Engineer: Which surface does the binder cover? The target is the oxidoreductase FAD/NAD(P)-binding domain-containing protein from Cryobacterium sp. TMS1-20-1, possibly just one domain of it.

Target sequence: MFTENARTSPRVVLIAAGIGVAPIRSLLETVSFAPGHATVLLRSHSVGDTYLVDELTDLCRLRGAQLRVIAGKRPKGVSTWLPADAAKAGITLKKIVPELTSSDIYICGPRPWTDAVVRDARSGGVPKKQIHYERFDW

Starting nanobody (VHH): QVQLQESGGGLVQPGGSLRLSCAASGSTISGNSVGWYRQAPGKQREPVAISFRSGFIFYAEPVKGRFTISRDNAQNKVYLQMNSLKPEDTAVYYCWLRNEATGRRSWGQGTQVTVSS

Co-folded model of the target and the binder:
């Protein structure tokens, strides 16, 4: 369970995949931030997952957060959390969210995918204390 | 060989709009990643907007909400609609294609965009 006790920054980045969308949505309902200081990244197999996207879109609009949906198949293995073509082009979490190093990052998704996101964030200069995640063993 | 030809650049006032077009030949844009990079004087070439084969669309932070990339697979063209232009958007804009089967990258010759009053 995510808590604000570990929070170190006024900015937040919330990153979700799979069943991790629900904990991230719950966090977005309660987490503290000024409008314009939150980014939500949703990793999805396809754009067809419209119901969850609509609900998150409404909540982001209400709270003044940006929602970014990253569609496409996940590569097999643990080398990247992004679609393979984006990773090959050098796209990183830092390029998607330039304020990354001044943000607390909350990640919720399958374990290998979560590990890849953490590696990307660390490579982008995010201190370990600013990275918060809940892993799922499924 | 893949050739990319840009058009639509020019001089525009701040707040104005331009639409860049890139015609590809020697390869289809369908099944590949295509997009736009830019290079301002004295700076490194940087990605602006990329339509990936996977369906992911990347926009650089300074252009989000103002620029829109789109494809016309039938005419083998990619577009960049640029709205609310600012002086810092001044750069040479390059069309880019990566053949996803081979990993080869192709570049256009570039088109100048100048935003100035």
């Amino acid at each position: 369970m995510f808590t604000e006790n570990a929070r170190t920054s006024p900015r937040v980045v919330l990153i979700a995949a799979g069943i991790g969308v629900a904990p991230i949505r719950s966090l977005l309902e309660t987490v503290s931030f000024a409008p314009g200081h939150a980014t939500v990244l949703l990793r999805s197999h396809s754009v067809g997952d419209t119901y969850l996207v609509d609900e998150l879109t409404d909540l982001c609009r209400l709270r003044g957060a940006q929602l970014r949906v990253i569609a496409g198949k996940r590569p097999k293995g643990v080398s990247t959390w992004l679609p393979a073509d984006a990773a090959k082009a050098g796209i990183t979490l830092k390029k998607i969210v330039p304020e990354l190093t001044s943000s607390d990052i909350y990640i919720c998704g399958p374990r290998p995918w979560t590990d890849a996101v953490v590696r990307d964030a660390r490579s982008g200069g995010v201190p370990k204390k600013q990275i918060h995640y809940e892993r799922f063993d499924w | 060989q893949v050739q990319l030809q840009e058009s639509g650049g020019g001089l525009v006032q701040p707040g104005g709009s331009l639409r860049l077009s890139c015609a590809a030949s020697g390869s289809t844009i369908s099944g590949n990643s295509v997009g736009w990079y830019r290079q301002a004087p004295g700076k490194q070439r940087e990605p602006v907007a990329i339509s990936f084969r996977s369906g992911f669309i990347f926009y650089a932070e300074p252009v989000k909400g103002r620029f829109t990339i789109s494809r016309d697979n039938a005419q083998n063209k990619v577009y960049l609609q640029m709205n609310s232009l600012k002086p810092e958007d001044t750069a040479v804009y390059y069309c880019w294609l990566r053949n996803e089967a081979t990993g080869r990258r192709s570049w256009g010759q570039g088109t100048q965009v100048t935003v100035s009053s």

Analyst: It covers a patch of helix, loop and strand, where the target's hydrophobic I70, P83, A86, A89 and I91 lie beside its charged R68, D85, K88 and K95. Numbering runs sequentially along each chain, without an antibody scheme. All structures here, and all verdicts on whether binding rises, falls or holds, come from computation rather than measurement.

Engineer: The first round changes the binder's CDR2 and CDR3 with F56L+E100N. How does it fare?

Analyst: It ranks worse than the start. Binder F56 lies against target I70 and A86, while binder E100 sits near the like-charged target D85. The variant has no reliable placement, so any relief of that repulsion does not rescue the pair.

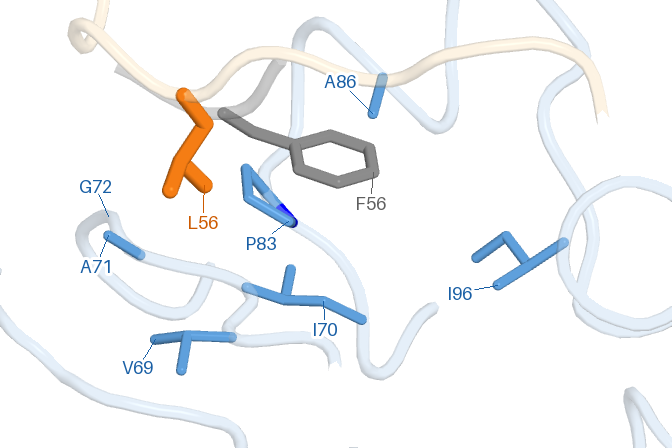
F56L overlaid on the earlier pose near target I70, P83 and A86, with the old side chain gray, the new one orange and target residues blue. In every panel, a dashed line is a polar contact in that particular model; the text follows the consensus of the predictions, so the two can differ.

Engineer: What about F56R+R98K, in the same loops?

Analyst: That pair is predicted to bind more weakly. Binder R98 hydrogen-bonds to the backbone of target D85 and rests against target K88. Lysine offers fewer hydrogen-bond donors, and the other substitution puts charge on a hydrophobic contact. Either could explain why the pose becomes uncertain.

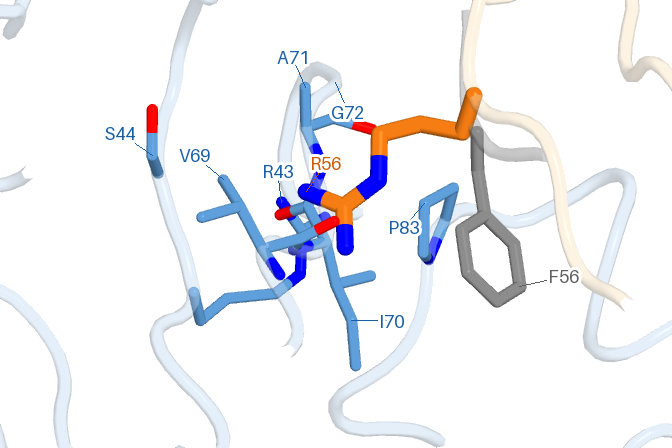
F56R overlaid on the earlier pose near target V69, I70 and P83.

Engineer: And S54P+R98H?

Analyst: It is computed to be unfavorable, with no dependable pose. Binder S54, in CDR2, touches target P83 and hydrogen-bonds to target D85 through both backbone and side chain. Proline lacks the amide hydrogen and the hydroxyl, and histidine lacks arginine's reach, so both are plausible causes.

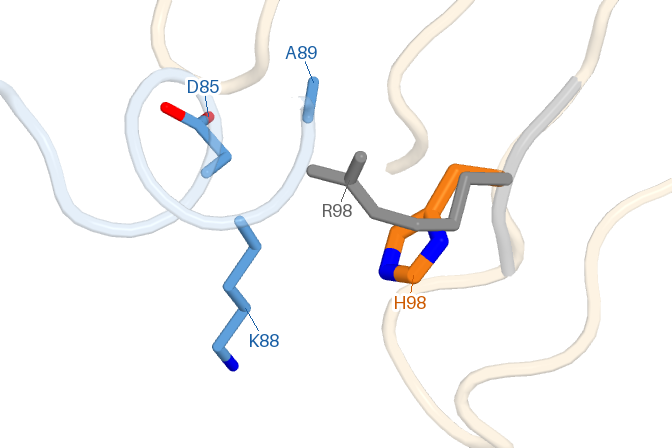
R98H overlaid on the earlier pose near target D85, K88 and A89.

Engineer: What does F52D do in CDR2?

Analyst: It is expected to reduce affinity. The binder's F52 ring covers target D85, A86, A89 and I91, and with aspartate no convincing complex emerges. A short acid probably suits neither the nonpolar surface nor the neighboring negative charge.

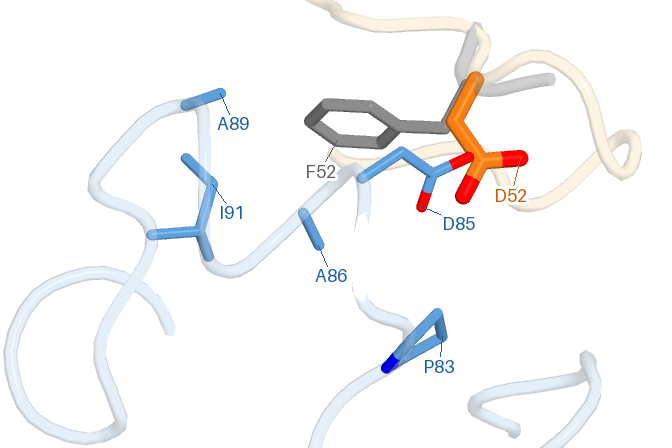
F52D overlaid on the earlier pose near target D85, A86, A89 and I91.

Engineer: How does F56Y compare?

Analyst: It ranks worse, and its placement is unresolved. Tyrosine keeps the ring that meets target I70 and A86, so I infer that the added hydroxyl is hard to accommodate there.

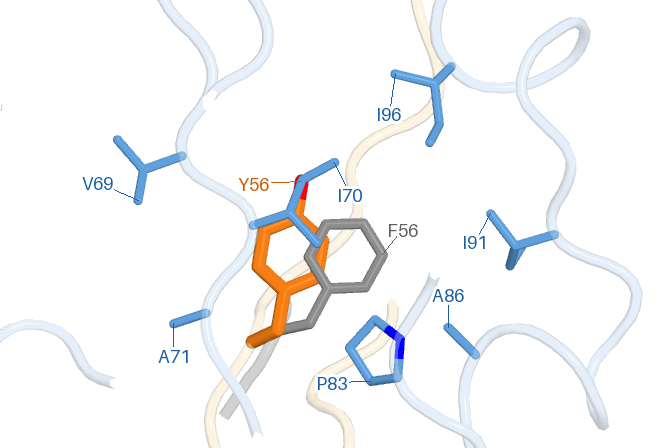
F56Y overlaid on the earlier pose near target I70, A86 and I96.

Engineer: And F56E?

Analyst: Glutamate is computed to be unfavorable, again without a trustworthy pose. It trades the ring for a carboxylate, which is likely costly to strip of water against target I70 and A86.

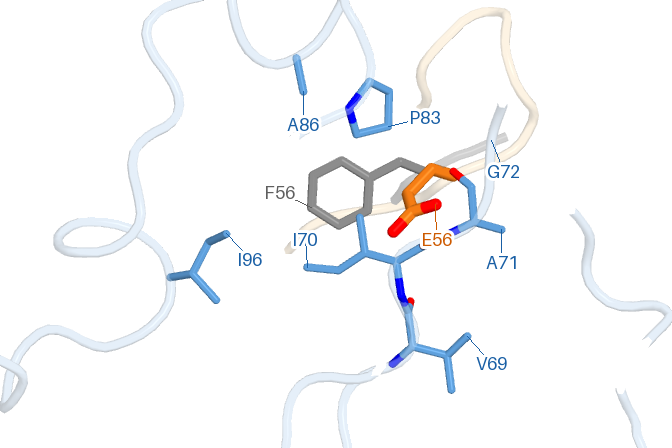
F56E overlaid on the earlier pose near target I70, P83 and A86.

Engineer: What happens with F52L?

Analyst: It ranks about the same, and the start remains the current lead. The binder is placed differently, though: its L52 meets target E134 and F136, away from the patch around target A86. A similar rank therefore does not show that leucine can replace the ring at the original site.

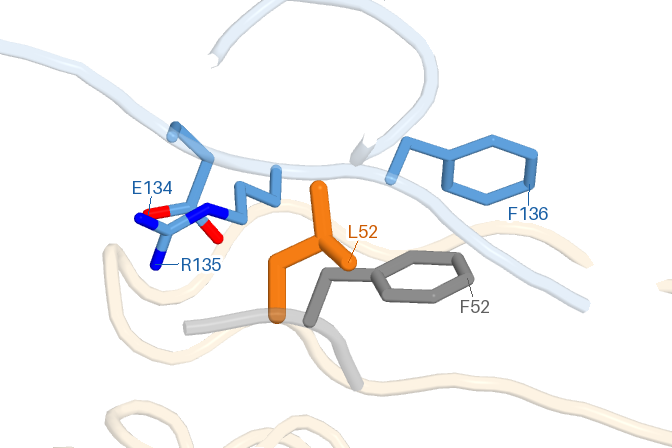
F52L near target E134, R135 and F136, with the old binder laid onto the new pose.

Engineer: What is the verdict on R53K, in CDR2?

Analyst: It is predicted to bind more tightly and becomes the current lead. Both arginine and lysine make a backbone hydrogen bond to target D85, and both are positive, so the contacts do not explain the gain.

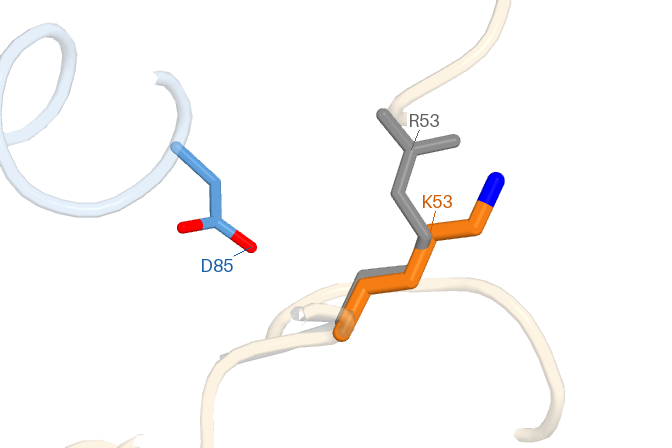
R53K beside target D85.

Engineer: With K53 in place, what does S54Q do?

Analyst: It ranks far worse, with no credible pose. The binder's small serine fits against target P83 while bonding to target D85. Glutamine can hydrogen-bond too, but is probably too long for that geometry.

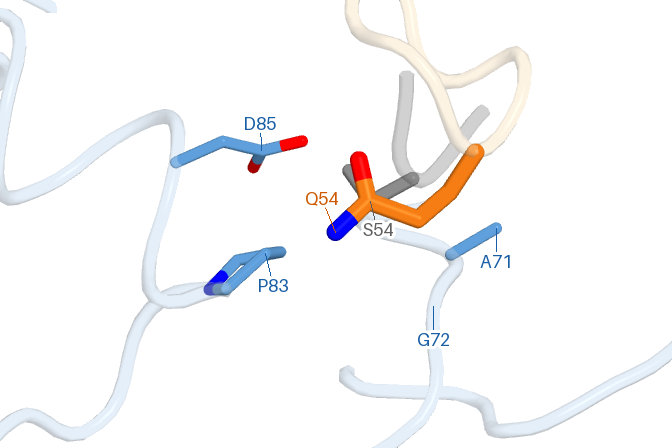
S54Q overlaid on the earlier pose near target P83 and D85.

Engineer: How about I57W, also in CDR2?

Analyst: It is expected to enhance affinity and joins K53 in the current lead. The binder's isoleucine has no consistent target contact, whereas tryptophan lies against target R68 and makes a backbone hydrogen bond to it. A broad aromatic face is a good partner for arginine, which may help. Binder F56 also gains contacts with target R68, L82 and P83, while binder framework residue K64 loses its hydrogen bond to target Q66 and its like-charge contact with target R68.

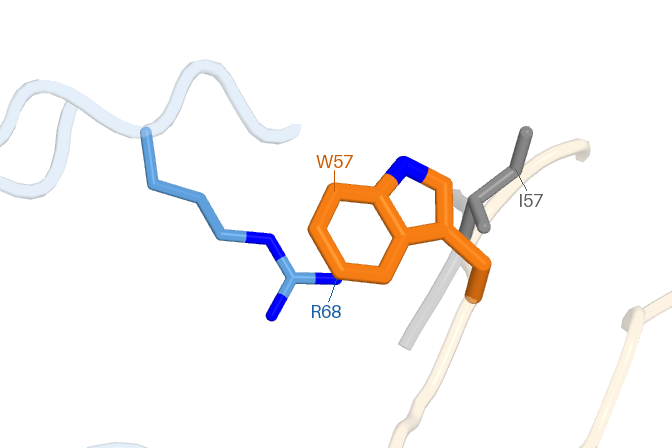
I57W beside target R68.

Engineer: What comes of F52Y+K53R?

Analyst: The pair is computed to be strongly unfavorable, and the pose is no longer well defined. Arginine at binder position 53 bonds to target D85 in the starting design, so I suspect the new hydroxyl near target A86, A89 and I91 more. Still, the reversal may contribute, and tyrosine is not tested alone.

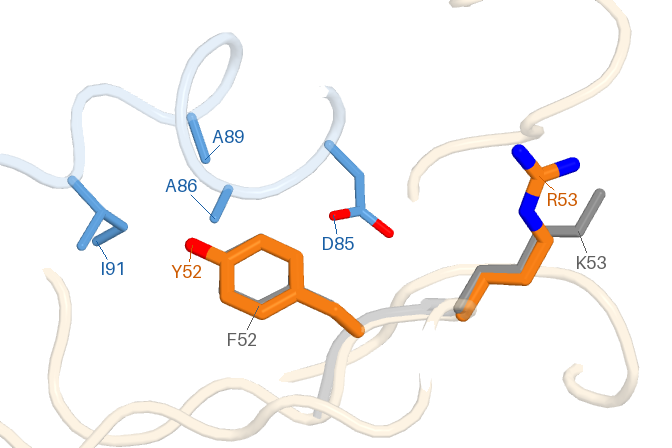
F52Y+K53R overlaid on the earlier pose near target D85, A86, A89 and I91.

Engineer: And I29V+N99D, in CDR1 and CDR3?

Analyst: Predicted binding is essentially unchanged, so the current lead stays. Neither binder position makes sustained contact with the target, before or after.

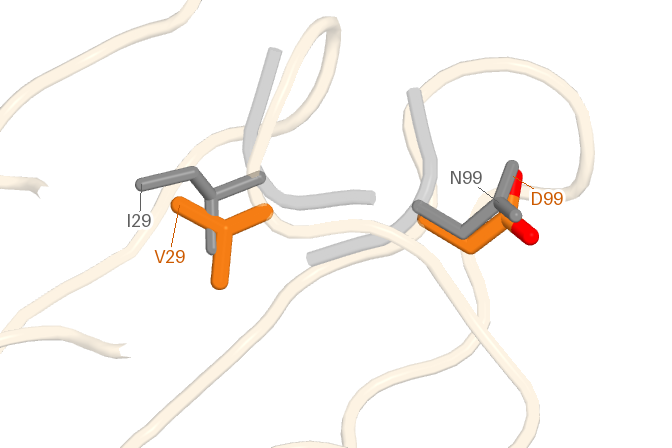
I29V+N99D, with no target residue close enough to draw.

Engineer: What does F56R do alone on this lead?

Analyst: It is predicted to bind far more weakly. Binder F56 here nestles among target R68, I70, L82, P83, A86 and I96, and the variant cannot be placed with confidence. Arginine would bring charge into a mostly hydrophobic hollow, beside another arginine, which probably accounts for the loss.

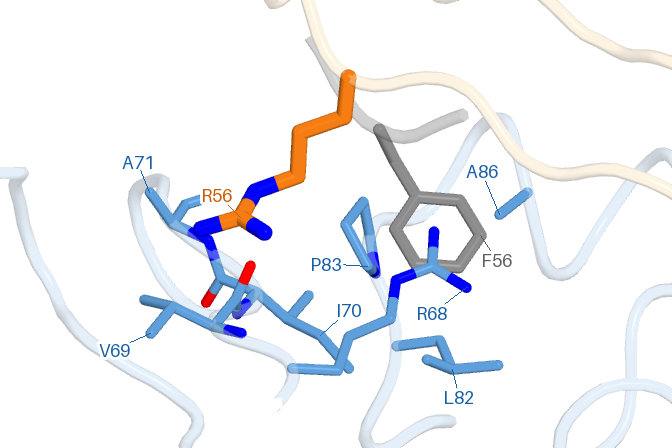
F56R overlaid on the earlier pose near target R68, I70, L82, P83 and A86.

Engineer: How does I50Y+A101R fare, in CDR2 and CDR3?

Analyst: It ranks far better, and both substitutions enter the current lead. Binder Y50 reaches target A89 and I91, where isoleucine has no lasting contact. Position 101 stays clear of the target with either residue, while binder R98 regains its hydrogen bond to the backbone of target D85, which the preceding lead lacks. Wider hydrophobic coverage is an appealing explanation, but neither substitution is isolated.

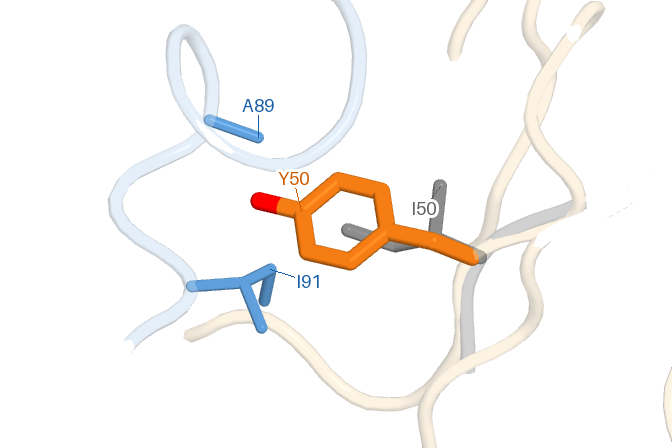
I50Y beside target A89 and I91.

Engineer: What does I29V+N99D do in this background?

Analyst: Here it is expected to reduce affinity sharply. Both positions remain out of steady contact, but binder R98 loses its bond to the target D85 backbone. The effect may be indirect, through loop shape, and it shows that a pair tolerated in one design can be costly in another.

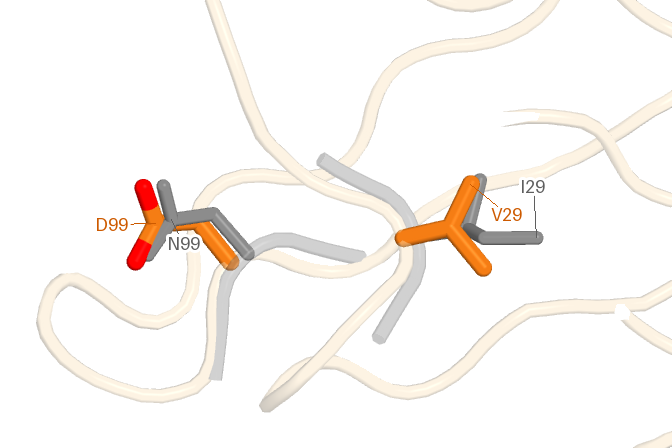
I29V+N99D in the newer background, with no target residue near enough to show.

Engineer: And I29V by itself?

Analyst: It also ranks far worse, so N99D is not needed for a large drop. Neither residue at position 29 engages the target, yet binder Y50 loses contact with target A89. The extra carbon of isoleucine may support the loop arrangement in this background, though the contacts do not show how.

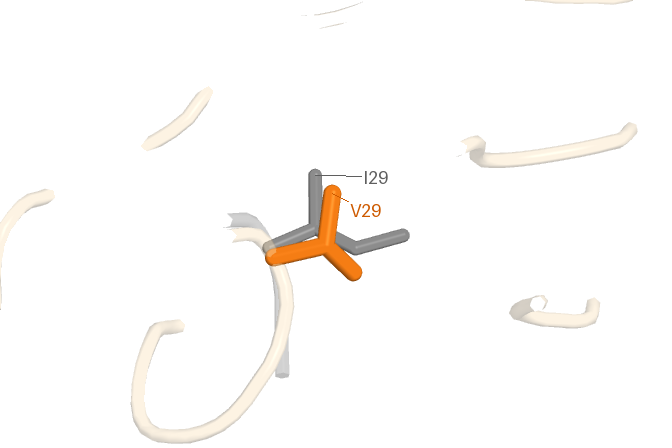
I29V, with no target residue within drawing range.

Engineer: What about Y50W+F56I?

Analyst: That combination is computed to be highly unfavorable and gives no reliable complex. Tryptophan may be too bulky where binder Y50 meets target A89 and I91. Isoleucine may fit poorly in the hollow that binder F56 fills, which here includes target I91. Their shares cannot be separated.

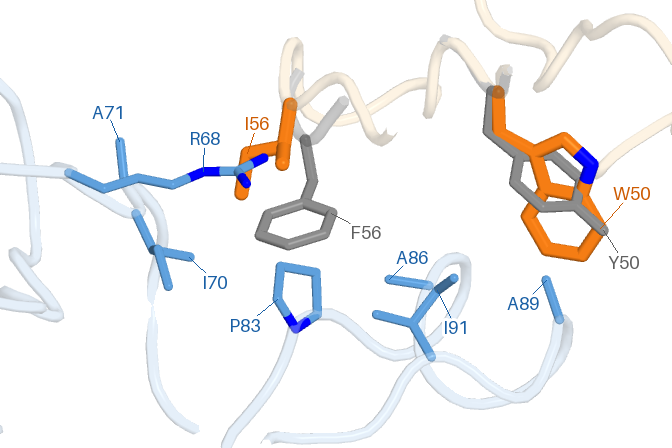
Y50W+F56I overlaid on the earlier pose near target I70, A86, A89 and I91.

Engineer: And F52I+S54A?

Analyst: It is predicted to bind much more weakly, with its placement in doubt. The binder gives up both the ring over target A86, A89 and I91 and the hydroxyl that bonds to target D85. Either loss could matter.

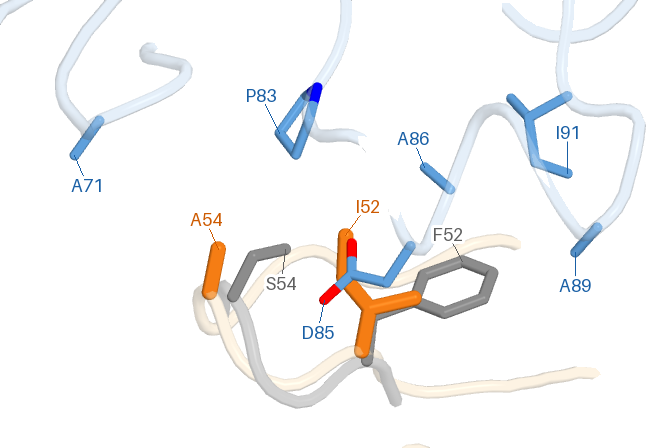
F52I+S54A overlaid on the earlier pose near target P83, D85, A86, A89 and I91.

Engineer: Which design is best overall?

Analyst: The one carrying I50Y+R53K+I57W+A101R. It ranks far better than the start, although its predicted interface is only moderately confident.

Final sequence: QVQLQESGGGLVQPGGSLRLSCAASGSTISGNSVGWYRQAPGKQREPVAYSFKSGFWFYAEPVKGRFTISRDNAQNKVYLQMNSLKPEDTAVYYCWLRNERTGRRSWGQGTQVTVSS

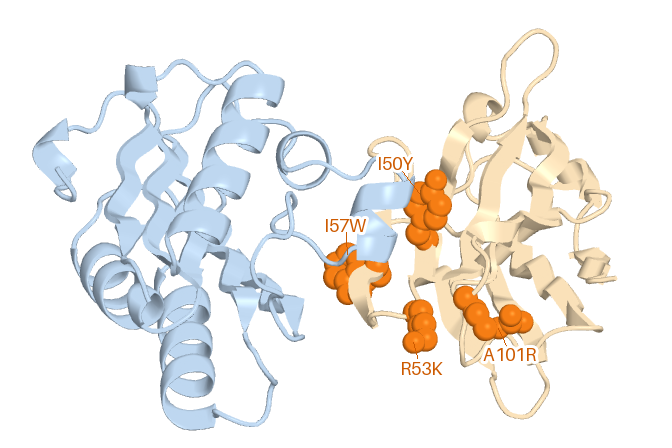
The whole final complex, with the target pale blue, the binder pale orange and side chains that differ from the start as orange spheres.

Engineer: What does this target want from a binder?

Analyst: The predictions favor an aromatic CDR2 spread over the hydrophobic patch. They prefer phenylalanine at binder position 52, over target A86, A89 and I91, and at 56, in the hollow around target I70, L82, P83 and I96. Tryptophan at 57 suits target R68, and tyrosine at 50 extends the coverage, though its benefit is seen only together with R101. Binder F58 against target I91 and K95, and binder E61 against target P98, complete the edge but are untested.

Target D85 is the polar anchor, met by the binder's K53 backbone, small S54 and long R98, although R98 is only ever replaced in pairs. The predictions argue against charge at binder positions 52 and 56, even an added hydroxyl at 56, and a longer side chain at 54. They also favor keeping binder I29 in the final design, despite its lack of direct contact with the target.